# Mutations in a minibinder against a CoA-binding domain-containing protein

The target is a CoA-binding domain-containing protein, possibly a single domain of it.

Target sequence: MIECELPRENPNDPEIAEILKNAQTIAVVGISHKEHRDSHKVAKYLKEQGYTIIPVNPKYKEVLGEPCYPDLASVPHKIDIVDIFRNIEAIPGIVDEAIRVGAGCVWMQLGLAHNESAEKARAAGLKVVMSKCTKVEHHRLLGAGAKE

Starting binder sequence: NKAEIYRRVADRFIENAKIDKDKKLLKLAKEAKKEAGKGGKLEDIAGLFKDYPDSAQTFIRAAKMLLKAQ

The two are predicted to dock like this:
């Protein structure tokens, strides 16, 4: 059974654009090595846009040509965005870990929202985005959809 | 109303498929929008994505989330 929450609070478009514009390193938690999966497609898009992608999944050693780490704690780099593709039950643990490693932002993908975890992350100084796709938002706000 | 909500979710899927240049998924997302406009049930609309389980699951989650907002 999938629990469903409505985000109580989300950043507006300028705030989301700033998060994406200022980020360099994105940890993709729950990434799949299978090319047809959403987590893989989004990570590939972001890598093509110039982001450093850090795959996080204990199942794999490498994804998209990048070393894959079993958890956030094992990542030896500063993380600007923790991009979460895991089911809602996993979100509190991932958010706790994002806080511990000092990530800049927790980003829950489309259809995923956990307000208690969002509140905890914000109280610790992290930015939070819920129920949005990093790829779609980047394309719309910074990419070809924004039209320069 | 449910039809409007399902159409909004389908529009997001159309946008996503265009970015990925995924013609098969785009066709399914457009069909999902059409079925939503006809008053289709959530299960039937999500079932259009049976070969894309991520898409089916995400559609259901996003639709239920927006239904709670009403």

All structures and changes in binding described here are computed predictions, not laboratory measurements.

## R12H and I19W

The first candidate alters two residues in binder helix 1. R12 lies near the like-charged target residue R140, while I19 rests against target Y45, K135, V136 and H139. The pair is predicted to weaken binding greatly. No reliable bound arrangement emerges, so the starting sequence remains the working design. Tryptophan may be too bulky for the space around I19, although this candidate cannot separate the two mutations.

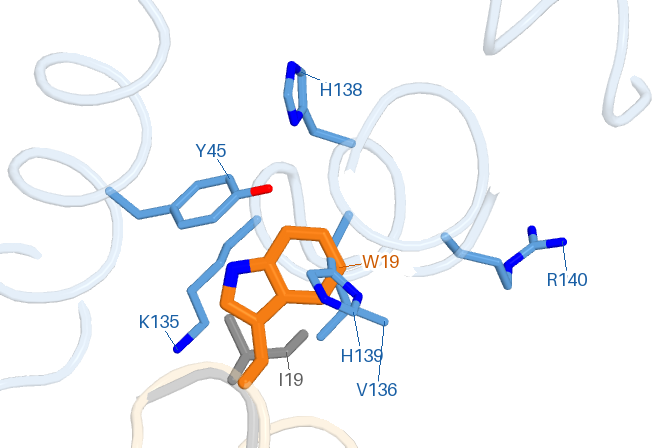
I19W is overlaid on the starting pose near target Y45, K135, V136 and H139, with the old side chain in gray, the new one in orange and target residues in blue. In every panel, a dashed line is a polar contact in that particular model; the text follows the consensus of the predictions, so the two can differ.

## D54L

In binder helix 4, D54 touches target R37 and the like-charged D38, forming a salt bridge to the former and a hydrogen bond to the backbone of the latter. The predicted binding outlook for D54L is strongly negative. The candidate cannot be placed on the target with confidence and is dropped. Leucine's side chain supports neither polar interaction, which probably accounts for the loss.

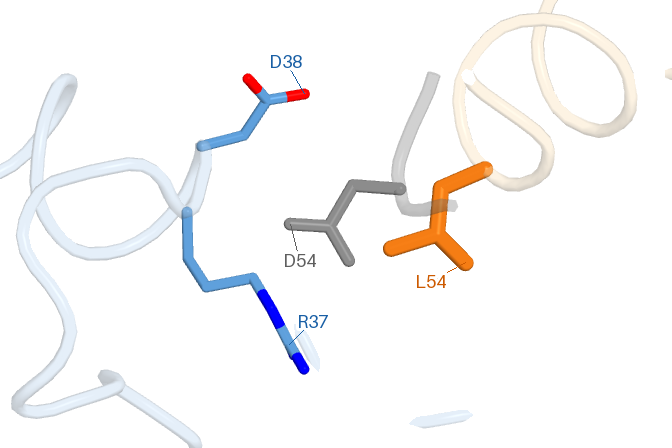
Binder mutation D54L is shown beside target R37 and D38.

## N16D and M65F

Binder N16, in helix 1, hydrogen-bonds to target K135, and binder M65, in helix 4, lies among target loop residues C4, E5, L6, P7, G111 and S131. With N16D and M65F introduced, predicted affinity falls, and neither is kept. D16 forms a salt bridge with K135 but sits near the negative charge of target D38, while F65 retains only C4, L6 and P7. Charge repulsion, a poorly fitting ring or both could be responsible.

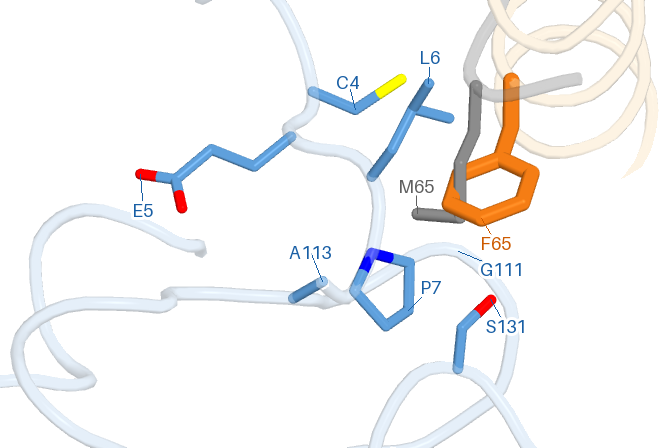
M65F is shown among target C4, E5, L6, P7, G111 and S131.

## R61K

R61, in binder helix 4, leans against target G111 and L112. R61K is expected to weaken binding and is set aside. The lysine contacts target C4 and G111 and hydrogen-bonds to the backbone of E5, while the binder shifts and its M65 loses C4 and E5. Because the charge is conserved, arginine's reach or flat end group may be what helps seat this helix.

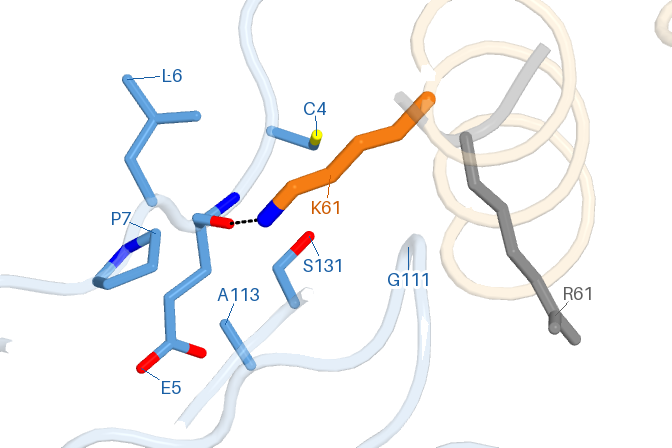
R61K is shown with nearby target residues, including C4, E5 and G111.

## R12I

This mutation replaces the helix 1 arginine that lies close to target R140. Its computed binding outlook is positive, and R12I enters the working design. The isoleucine contacts target L110, although binder R61 loses its contact with target L112. The gain plausibly comes from exchanging a repulsion between positive charges for a hydrophobic contact.

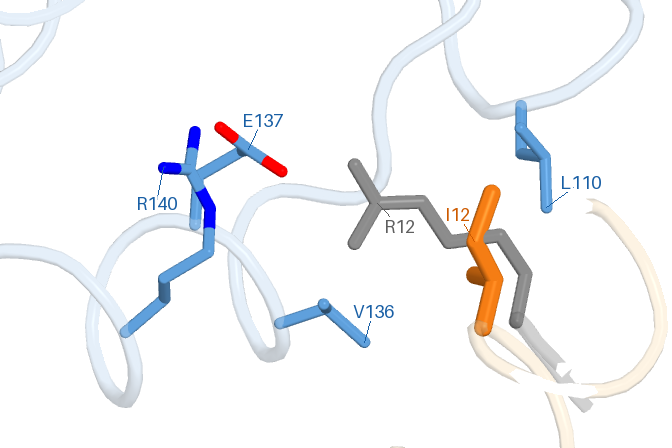
R12I is shown with target L110, V136, E137 and R140.

## A69S

Near the end of binder helix 4, A69 touches target L6. With serine in its place, modelled affinity holds about steady, and the working design keeps alanine. S69 makes no persistent contact with the target, which suggests that the alanine's contact contributes little.

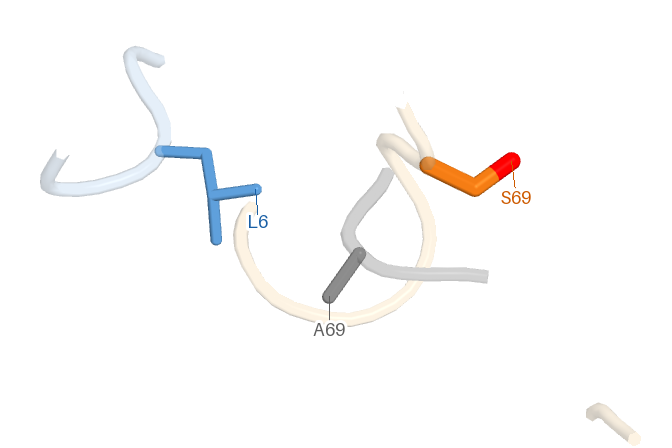
A69S is shown next to target L6.

## G37S

Binder G37 sits in helix 2 and has no stable contact with the target. G37S is predicted to leave binding essentially unchanged and is not adopted. The serine also finds no partner, consistent with a position away from the interface.

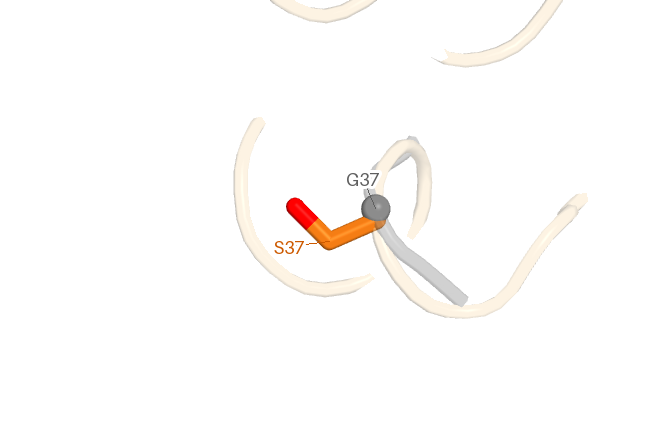
Binder mutation G37S is shown with no target residue close enough to draw.

## E15H and I19V

In helix 1 of the working design, E15 only grazes target H139, whereas I19 contacts target Y45, K135, V136 and H139. The predicted outlook for E15H with I19V is strongly negative, and both are discarded.

H15 hydrogen-bonds to H139 and touches target R140, but V19 no longer reaches V136. Binder N16 picks up a contact with V136, and binder I12 loses target L110. Reduced hydrophobic packing may outweigh the new contacts, though the loss cannot be assigned to either mutation alone.

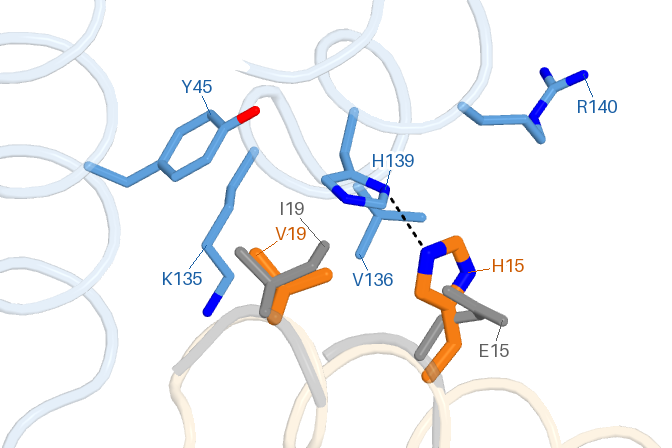
E15H and I19V are shown with target Y45, K135, V136, H139 and R140.

## A69L

This candidate enlarges the helix 4 alanine that touches target L6. With A69L introduced, computed affinity drops, so alanine stays. The leucine still contacts L6, and the contacts alone do not explain the decline. Since serine is tolerated, the position may simply suit small side chains.

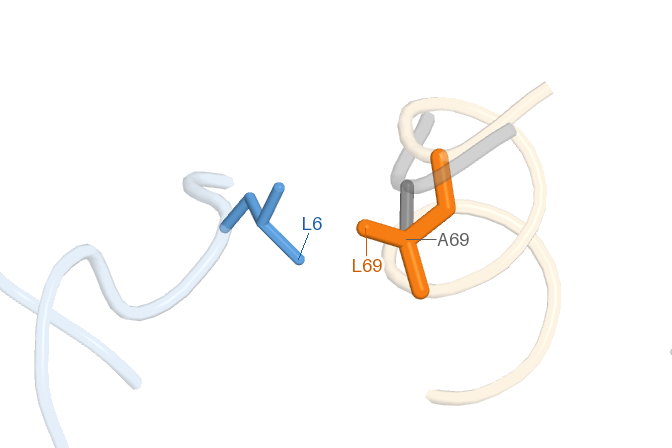
A69L is shown next to target L6.

## M65R

Binder M65 nestles against target L6, P7, G111 and S131 in the working design. M65R is expected to weaken binding sharply. The candidate yields no dependable model of the complex and is rejected. A long, positively charged side chain is probably hard to accommodate among these uncharged loop residues.

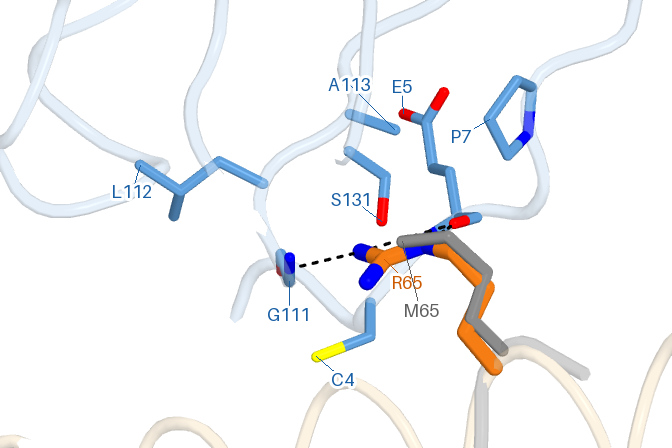
M65R is shown with target loop residues including P7, G111 and S131.

## R61Q and M65H

On neighboring turns of binder helix 4, R61 touches target G111, and M65 touches target L6, P7, G111 and S131. The modelled outlook for R61Q with M65H is negative, leaving the working design unchanged.

Q61 keeps G111, while H65 keeps L6 and P7 and hydrogen-bonds to S131 but loses G111. Binder K68 also loses a salt bridge to target E3. A rigid ring may follow the loops less well than methionine does, but removing the arginine could also contribute.

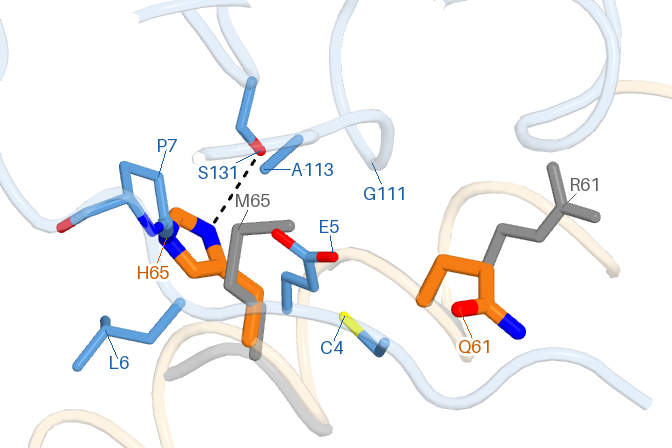
R61Q and M65H are shown with target residues including L6, P7, G111 and S131.

## Y52W

Y52 lies in a binder loop and makes only glancing contact with target K41. With Y52W introduced, predicted affinity declines, and tyrosine is retained. The tryptophan has no lasting target contact, and binder D54 no longer rests against target D38. The larger ring may act indirectly by disturbing this nearby part of the interface.

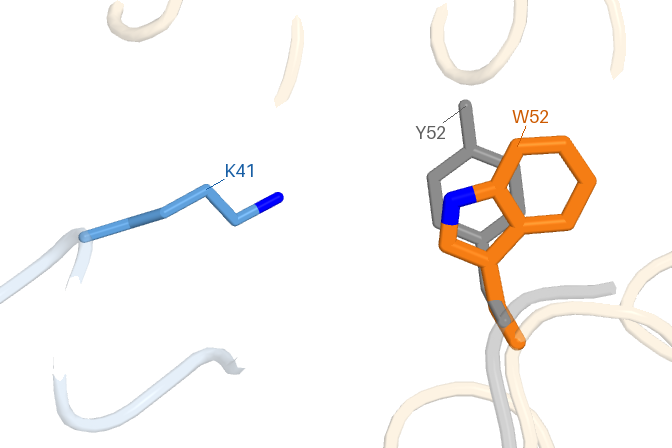
Y52W is shown near target K41.

## T58W and R61V

Binder T58 and R61, both in helix 4, contact target L110 and G111, respectively. Together, T58W and R61V are predicted to weaken binding greatly and are not carried forward.

W58 touches both target residues, and V61 still meets G111. Elsewhere, binder D20 gains contact with target K135, and binder K68 trades its salt bridge to target E3 for contact with L6. Binder I12 and A62 both lose L110. Tryptophan may crowd them away from that leucine, although its effect is not separated from that of R61V.

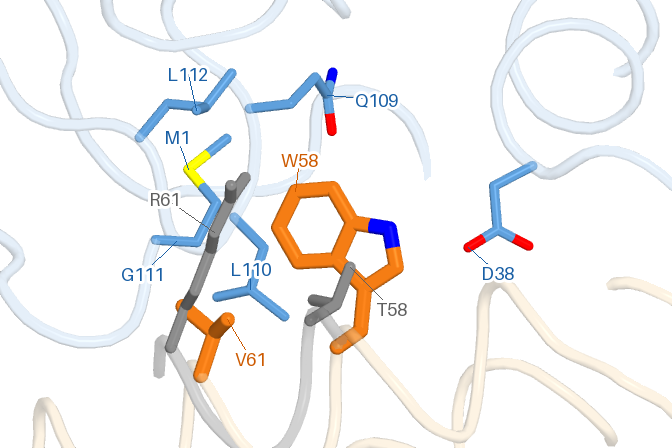
T58W and R61V are shown with target residues including L110, G111 and L112.

## M65Q

This mutation puts a polar side chain in place of the helix 4 methionine that contacts target L6, P7, G111 and S131. The predicted binding outlook is about neutral, and the working design keeps methionine.

Q65 touches target C4 and G111 and hydrogen-bonds to S131 and the E5 backbone, while binder K68 loses its salt bridge to target E3. Glutamine is flexible, uncharged and close to methionine in length, so its hydrogen bonds may compensate for the lost packing.

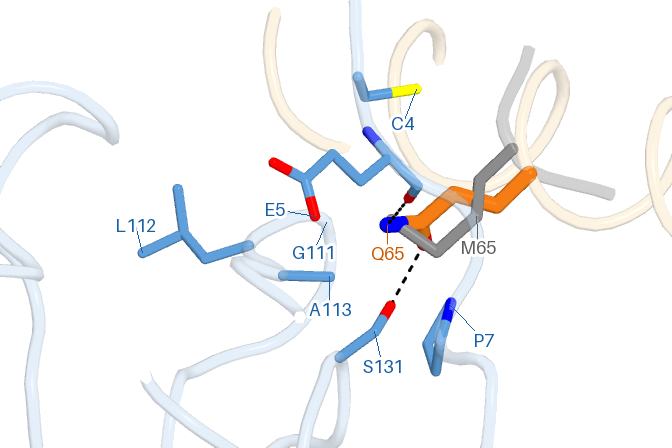
M65Q is shown with target residues including C4, E5, G111 and S131.

## D54N and K68A

In helix 4, binder D54 forms a salt bridge with target R37 and a hydrogen bond to the D38 backbone. Binder K68 makes the same kinds of interaction with target E3 and the C4 backbone. With D54N and K68A introduced, computed affinity falls steeply, and the candidate is dropped.

N54 merely brushes R37, and A68 scarcely reaches target L6. Binder E15 gains a hydrogen bond to target H139, and binder M65 exchanges target L6 for L112. Lost polar anchoring is the likely cause. This agrees with D54L, but the share due to K68A is unknown.

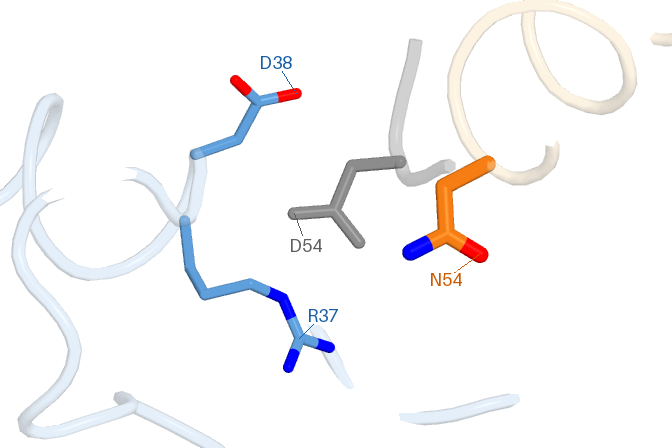
D54N is shown beside target R37 and D38.

## E15L and N16S

In binder helix 1, E15 makes marginal contact with target H139, and N16 hydrogen-bonds to target K135. E15L and N16S together are predicted to strengthen binding greatly, and both join R12I in the working design.

L15 lightly touches target V136 and H139. S16 hydrogen-bonds to K135 through both its side chain and its backbone, and binder D20 gains packing against the same lysine. The smaller serine may let K135 settle closer to the helix, while leucine may suit the nonpolar surface of V136. Neither mutation is tested alone, so the gain belongs to the pair.

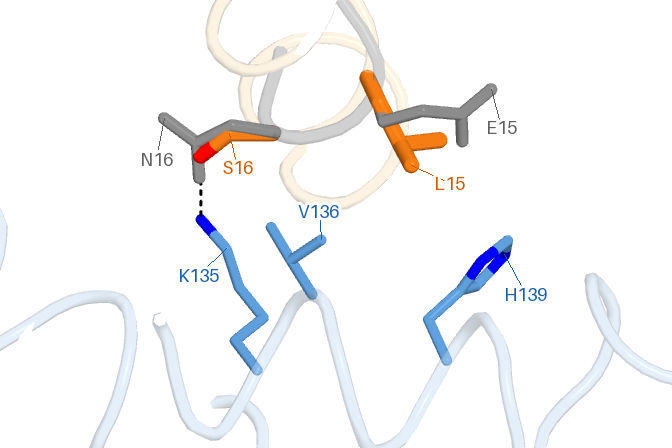
E15L and N16S are shown with target K135, V136 and H139.

## I19W

Binder I19, in helix 1, still lies against target Y45, K135, V136 and H139. The computed outlook for I19W alone is strongly negative, so isoleucine stays. W19 keeps V136 and H139 and adds a hydrogen bond to the latter, but loses Y45 and K135. Binder K68 gains contact with target L6. The large ring probably cannot fit where isoleucine does, which may also explain the result for R12H with I19W.

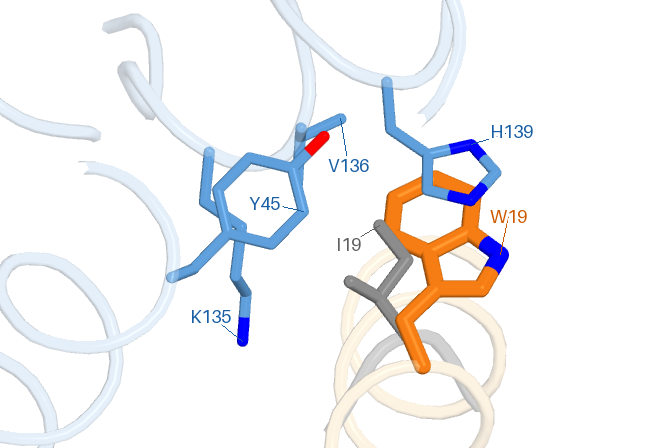
I19W is shown with target Y45, K135, V136 and H139.

## The design with R12I, E15L and N16S

The best design overall carries R12I, E15L and N16S. It is predicted to bind far better than the starting design, and its interface is modelled with confidence.

Final binder sequence: NKAEIYRRVADIFILSAKIDKDKKLLKLAKEAKKEAGKGGKLEDIAGLFKDYPDSAQTFIRAAKMLLKAQ

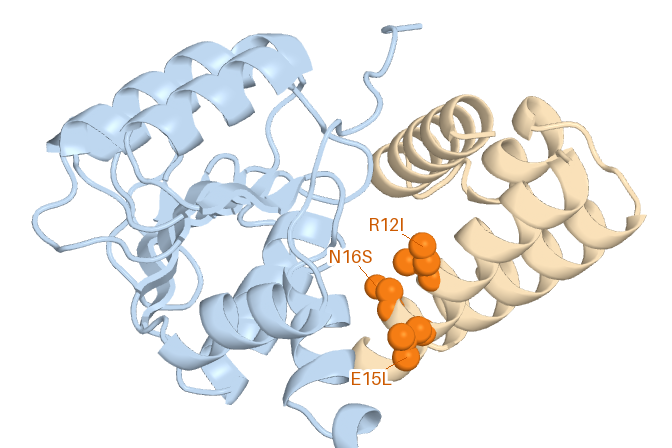
The final complex is shown with the target in pale blue, the binder in pale orange and the side chains changed by R12I, E15L and N16S as orange spheres.

## What the predictions favor

On binder helix 1, the predictions favor isoleucine at position 19, against target Y45, K135, V136 and H139. Tryptophan there is strongly disfavored, as is valine when paired with E15H. Position 12 does better with isoleucine than with a positive charge near target R140, and leucine 15 with serine 16 is favored as a pair. The target's lysines are met by oxygen-bearing side chains: binder S16 and D20 engage K135, and binder D22, in the adjoining loop, forms a salt bridge with K41.

On binder helix 4, the predictions favor aspartate at 54, beside target R37 and the D38 backbone. They also favor arginine at 61, which in the final design contacts target G111 and L112 and hydrogen-bonds to N87. The small binder residues T58 and A62 lie against target L110, and binder K68 hydrogen-bonds to the target backbone at C4, though none is tested alone. Position 65 suits a flexible, uncharged side chain such as methionine or glutamine, and position 69 a small one.

Other binder substitutions to avoid are tryptophan at 52, leucine at 54 or 69, lysine at 61 and arginine at 65. Aromatic rings at 58 and 65 also look unfavorable, although that prediction rests only on paired mutations.